Scientist: The target is a GDSL-type esterase/lipase family protein from Clostridia.

Target sequence: MEMHNPIDLLIVMLGTNDCKTRYNASAGTIAKGLAQVIQKARKNVSQPFNLLVISPIHLDEGVGDPGFDPEFDEKSVEVSKKLAEEYHKVALLHHAAFLDASAFASPSTTDREHLDAAGHAALANAIYEKVIDMQKELEKAV

Starting minibinder: MSAALDALDEILDSQEPLRPNEASVSQFDADGELLLRRTVPLPPAAPDDREAHRESTRRIAFLIAQVALDAYDRHGPRADEFIAVVPIRRR

All structures and changes in binding are computed predictions, unconfirmed by measurement.

Is glutamate in place of Leu8 likely to make the binder stickier?

Colleague: No, it is predicted to be less sticky, so the starting design remains our template. Leu8, in the first helix, rests against the target's Val37, Lys40 and Ala41. Glutamate keeps only Lys40, adding a salt bridge, and binder Met1 loses packing too. Charge seems a poor substitute for hydrophobic contact here.

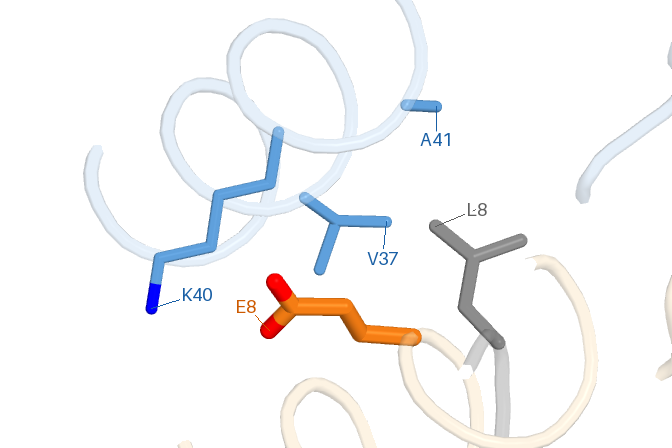
Glutamate (orange) in place of Leu8 (gray), with target Val37, Lys40 and Ala41 (blue). Only one of the repeated predictions is pictured each time, with dashes for its possible hydrogen bonds; a bond that most other predictions lack is treated as absent in the text.

Scientist: Is tyrosine in place of Asp29 harmful or helpful to the complex?

Colleague: Roughly neutral, by prediction, so the template stays. This loop position trades a backbone hydrogen bond to target Asn17 for a glancing touch, suggesting the bond is dispensable.

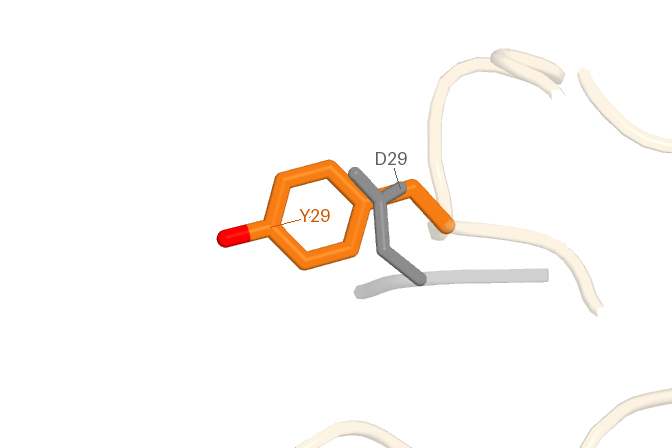
Tyrosine in place of Asp29, with no target residue close enough to draw.

Scientist: With valine in place of Ala4 and isoleucine in place of Leu5, does the binder still hold on as well?

Colleague: Yes, just as well in the model, though neither is kept. In the first helix, valine preserves contact with target Leu14, while isoleucine retains Val37 but loses Gln36 and Lys40. Modest hydrophobic swaps appear tolerated.

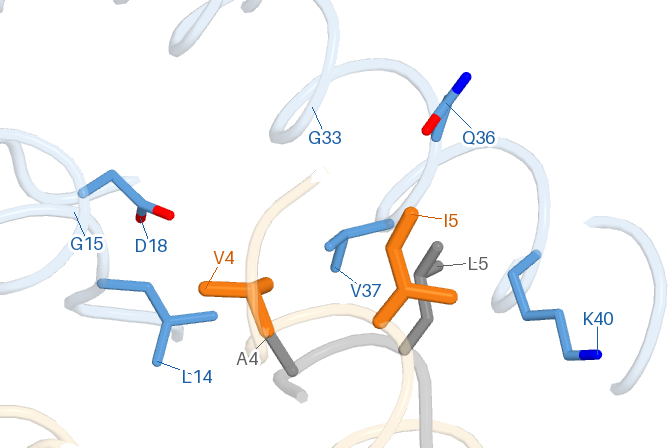
Valine in place of Ala4 and isoleucine in place of Leu5, with target Leu14, Gln36, Val37 and Lys40.

Scientist: How does a variant with threonine in place of Asp9, alanine in place of Ile60 and serine in place of Val86 rank?

Colleague: Below the template in predicted binding. Threonine loses the salt bridge to target Lys40, and alanine a faint contact with Ile11. Serine preserves the binder strand's backbone pairing but stops packing against target Leu9. Any of these could matter.

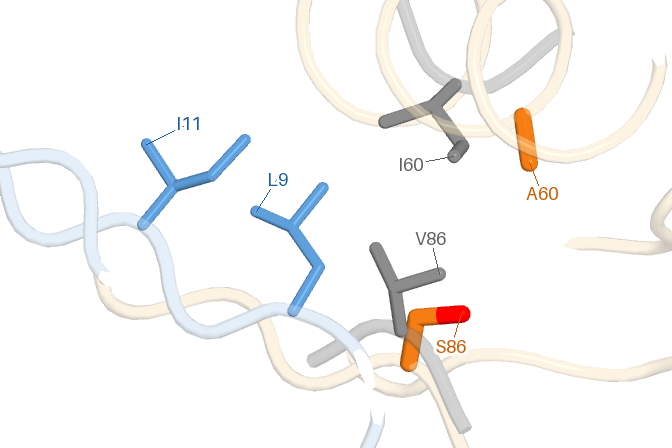
Serine in place of Val86 and alanine in place of Ile60, with target Leu9 and Ile11.

Scientist: Are alanine in place of Leu12, methionine in place of Ala30 and glycine in place of Ala61 likely to make it stickier?

Colleague: No, the prediction is less sticky. Position 12 loses target Asn44 and Val45, and loop position 30 exchanges backbone hydrogen bonds to Asn17 and Lys20 for packing against Asn17. Glycine loses target Tyr128 and may loosen the binder's second helix.

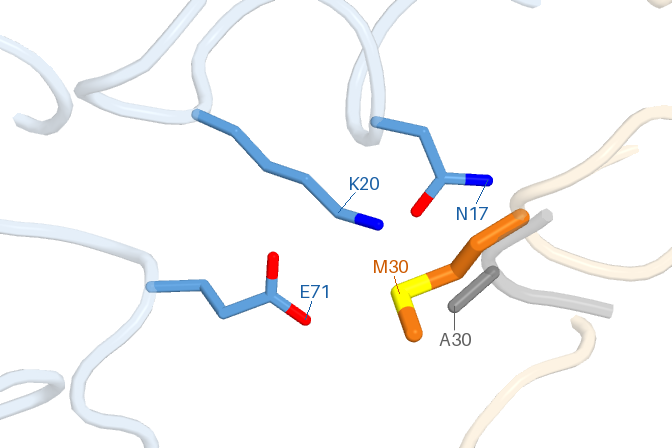
Methionine in place of Ala30, with target Asn17, Lys20 and Glu71.

Scientist: Are methionine in place of Ala61 and aspartate in place of Glu81 harmful or helpful?

Colleague: Neither, by prediction, and the template stands. Methionine reaches target Ala124 and Asn125 as well as Tyr128. The shorter aspartate still hydrogen-bonds to target Gly15 and Thr16 but loses Asn17. A gain may offset a loss.

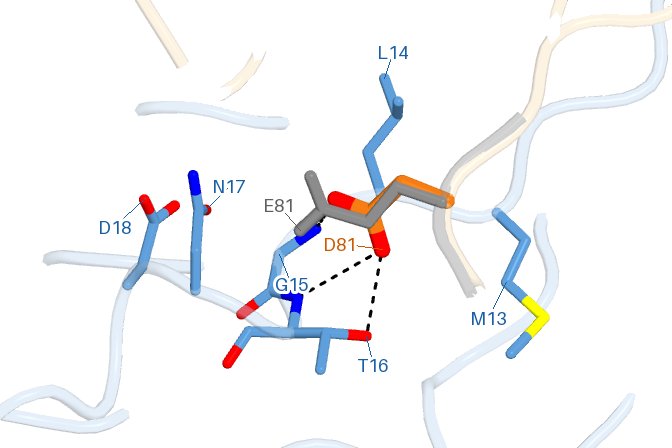
Aspartate in place of Glu81, with target Gly15, Thr16 and Asn17.

Scientist: With lysine in place of both Arg54 and Arg58, and asparagine in place of Ala68, does it hold on as well?

Colleague: Yes, it is expected to, though the template is unchanged. These second-helix positions still meet target Ile132, Tyr128 and His120, respectively. Lysine plausibly serves because it, too, is long and positive.

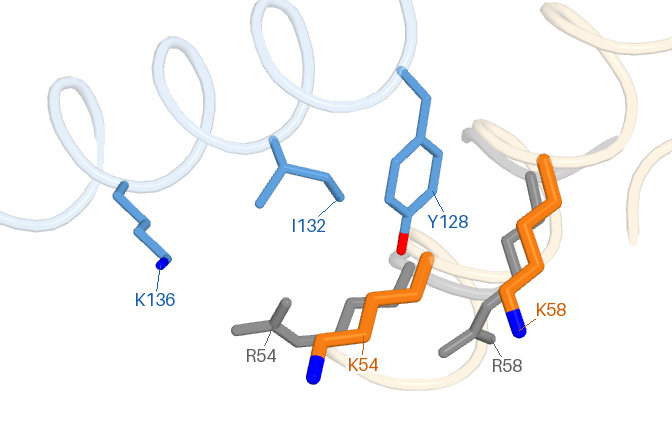
Lysine in place of Arg54 and Arg58, with target Tyr128, Ile132 and Lys136.

Scientist: Where do phenylalanine in place of Ala84 and asparagine in place of Ile88 put the binder?

Colleague: Below the template, as computed. Both strand positions keep their backbone pairing, but phenylalanine loses packing against target Ile11, and asparagine swaps packing against Asp8 for a hydrogen bond. The second helix also loses contacts with target Tyr128 and Ile132, perhaps displaced by the bulky ring.

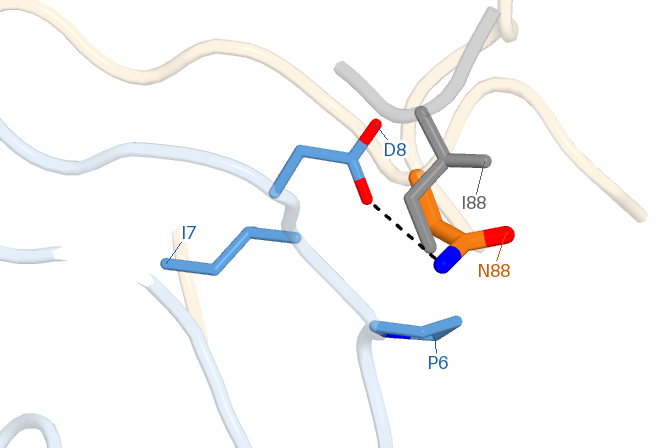
Asparagine in place of Ile88, with target Pro6, Ile7 and Asp8.

Scientist: Would histidine in place of Ala4, alanine in place of Leu12 and isoleucine in place of Ala84 make it stickier?

Colleague: No, it is modelled as less sticky. Histidine keeps target Leu14 and isoleucine keeps Ile11, but alanine loses Val45 and only grazes Asn44. Both rounds that shorten Leu12 fare worse, which implicates it without isolating it.

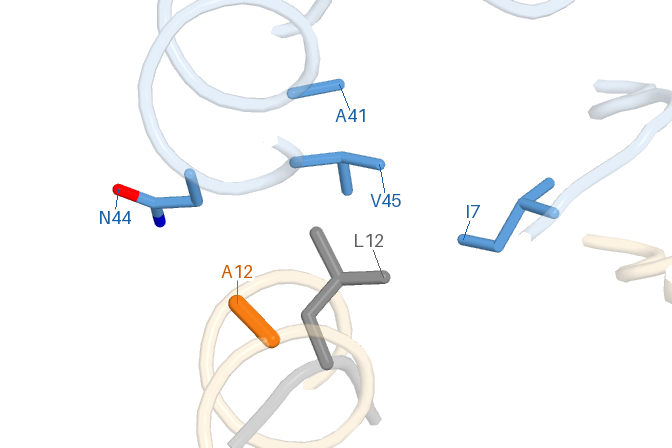
Alanine in place of Leu12, with target Asn44 and Val45.

Scientist: Are arginine in place of Pro17, serine in place of Arg50 and leucine in place of Ala61 harmful or helpful?

Colleague: Very harmful, according to the prediction. Serine loses the salt bridge and packing with target Glu139, and replacing proline may slacken a binder loop. Leucine adds target Ala124 and Ile127, so extra contacts guarantee nothing. No single mutation can be blamed.

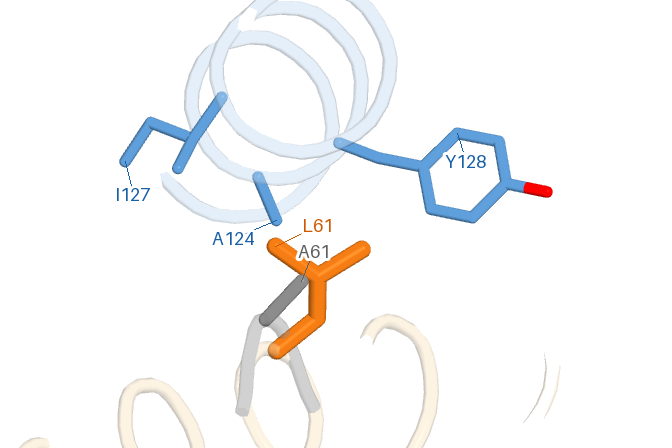
Leucine in place of Ala61, with target Ala124, Ile127 and Tyr128.

Scientist: With serine in place of Ala46 and valine in place of Ala71, does it hold on as well?

Colleague: Yes, and even better in the model, so this becomes the template. Neither loop position 46 nor helix position 71 steadily touches the target, before or after. Binder His53 and Tyr72 gain contacts with target Gln135 and Asp116, respectively, so the effect may be indirect.

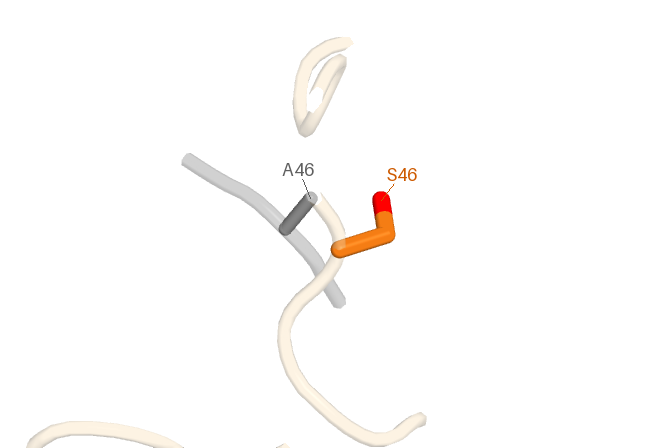
Serine in place of Ala46, with no target residue close enough to draw.

Scientist: How does isoleucine in place of Leu34 rank against that template?

Colleague: Above it in predicted binding, and it is carried forward. Neither side chain at this loop position makes steady target contact. Binder Leu8 picks up target Lys40, and binder Phe28 target Leu14, but the contacts offer no clear explanation.

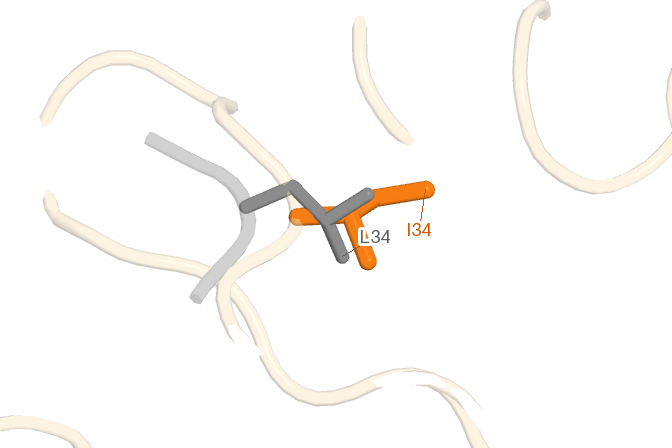
Isoleucine in place of Leu34, with no target residue near enough to show.

Scientist: Are lysine in place of Arg50, leucine in place of Ile64 and methionine in place of Leu69 likely to make it stickier?

Colleague: No, less sticky is the prediction. These second-helix positions keep their respective target partners, Glu139, Ile127 and Ala117, including the salt bridge. Binder His53 loses target Gln135 while binder Thr57 regains a hydrogen bond to it, leaving the decline unexplained.

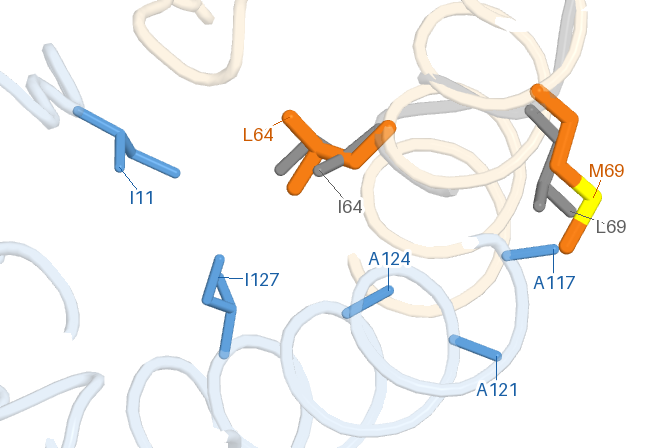
Methionine in place of Leu69 and leucine in place of Ile64, with target Ala117 and Ile127.

Scientist: Are glycine in place of Arg19, valine in place of Ala65 and asparagine in place of Pro87 harmful or helpful?

Colleague: Helpful, by prediction, and all three join the template. Ala65 only brushes target Ala124, whereas valine nestles against Ala124 and Tyr128, plausibly filling hydrophobic space. Positions 19 and 87 both release target Asn5. The binder also shifts on the target, its Asp13 gaining a hydrogen bond to target His4, so the credit belongs to the set.

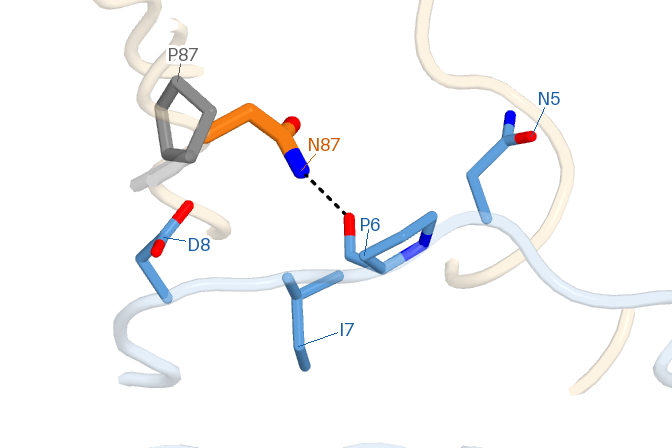
Asparagine in place of Pro87, with target Asn5, Pro6, Ile7 and Asp8.

Scientist: With leucine in place of Asp13, does it hold on as well?

Colleague: Yes, just as well as modelled, but the template keeps aspartate. Leucine gives up the hydrogen bond and packing with target His4 and merely skims Met3, so that link seems to contribute little.

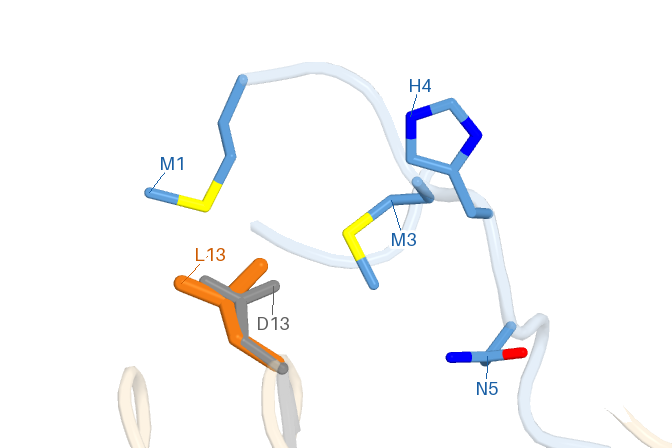
Leucine in place of Asp13, with target Met3 and His4.

Scientist: How does a variant with valine in place of Ala61, asparagine in place of Ala79 and isoleucine in place of Asp80 rank?

Colleague: Below the template in computed binding. Valine reaches target Ala124 and Ile127, and asparagine hydrogen-bonds to Asn17 and Glu113. Isoleucine packs nearby but cannot reproduce aspartate's hydrogen bonds to target His120 and the Leu115 backbone. That loss may outweigh the gains, though the binder also repositions.

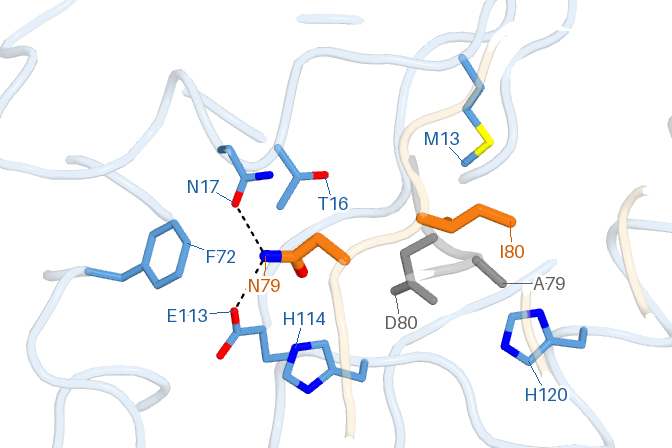
Isoleucine in place of Asp80 and asparagine in place of Ala79, with target Met13, Asn17, Glu113 and His120.

Scientist: Which design is best overall?

Colleague: The one carrying Gly19, Ile34, Ser46, Val65, Val71 and Asn87. It is predicted to bind far better than the start, with a confidently modelled interface.

Its sequence: MSAALDALDEILDSQEPLGPNEASVSQFDADGEILLRRTVPLPPASPDDREAHRESTRRIAFLIVQVALDVYDRHGPRADEFIAVVNIRRR

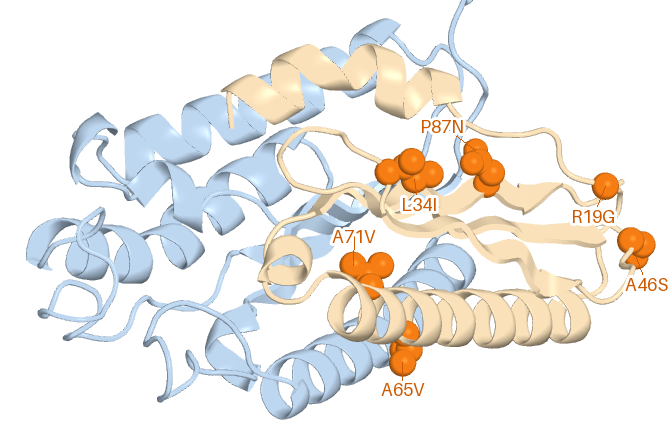
The final complex, with the target pale blue, the binder pale orange and side chains that differ from the start as orange spheres.

Scientist: What does this target want from a binder?

Colleague: The predictions favor a strand that combines backbone pairing with nonpolar packing: binder Phe82, Ala84 and Val86 against target Met13, Ile11 and Leu9. Just before it, Asp80 and Glu81 supply hydrogen-bond acceptors for the target's loops around Leu115 and Gly15.

They also favor sizeable hydrophobic side chains at binder positions 1, 5, 8 and 12, along the target stretch from Gly33 to Val45. In the second helix, small Ala61 and nonpolar Val65 and Leu69 cover the target helix bearing Ala124 and Tyr128, while an arginine pairs with target Glu139.

The clearest thing to avoid is glutamate at binder position 8. Shortening Leu12, stripping the charge from Arg50 or Asp80, and making Val86 or Ile88 polar also look unfavorable, though each appears only alongside other mutations. Positions without target contact deserve attention too, since they can improve predicted binding.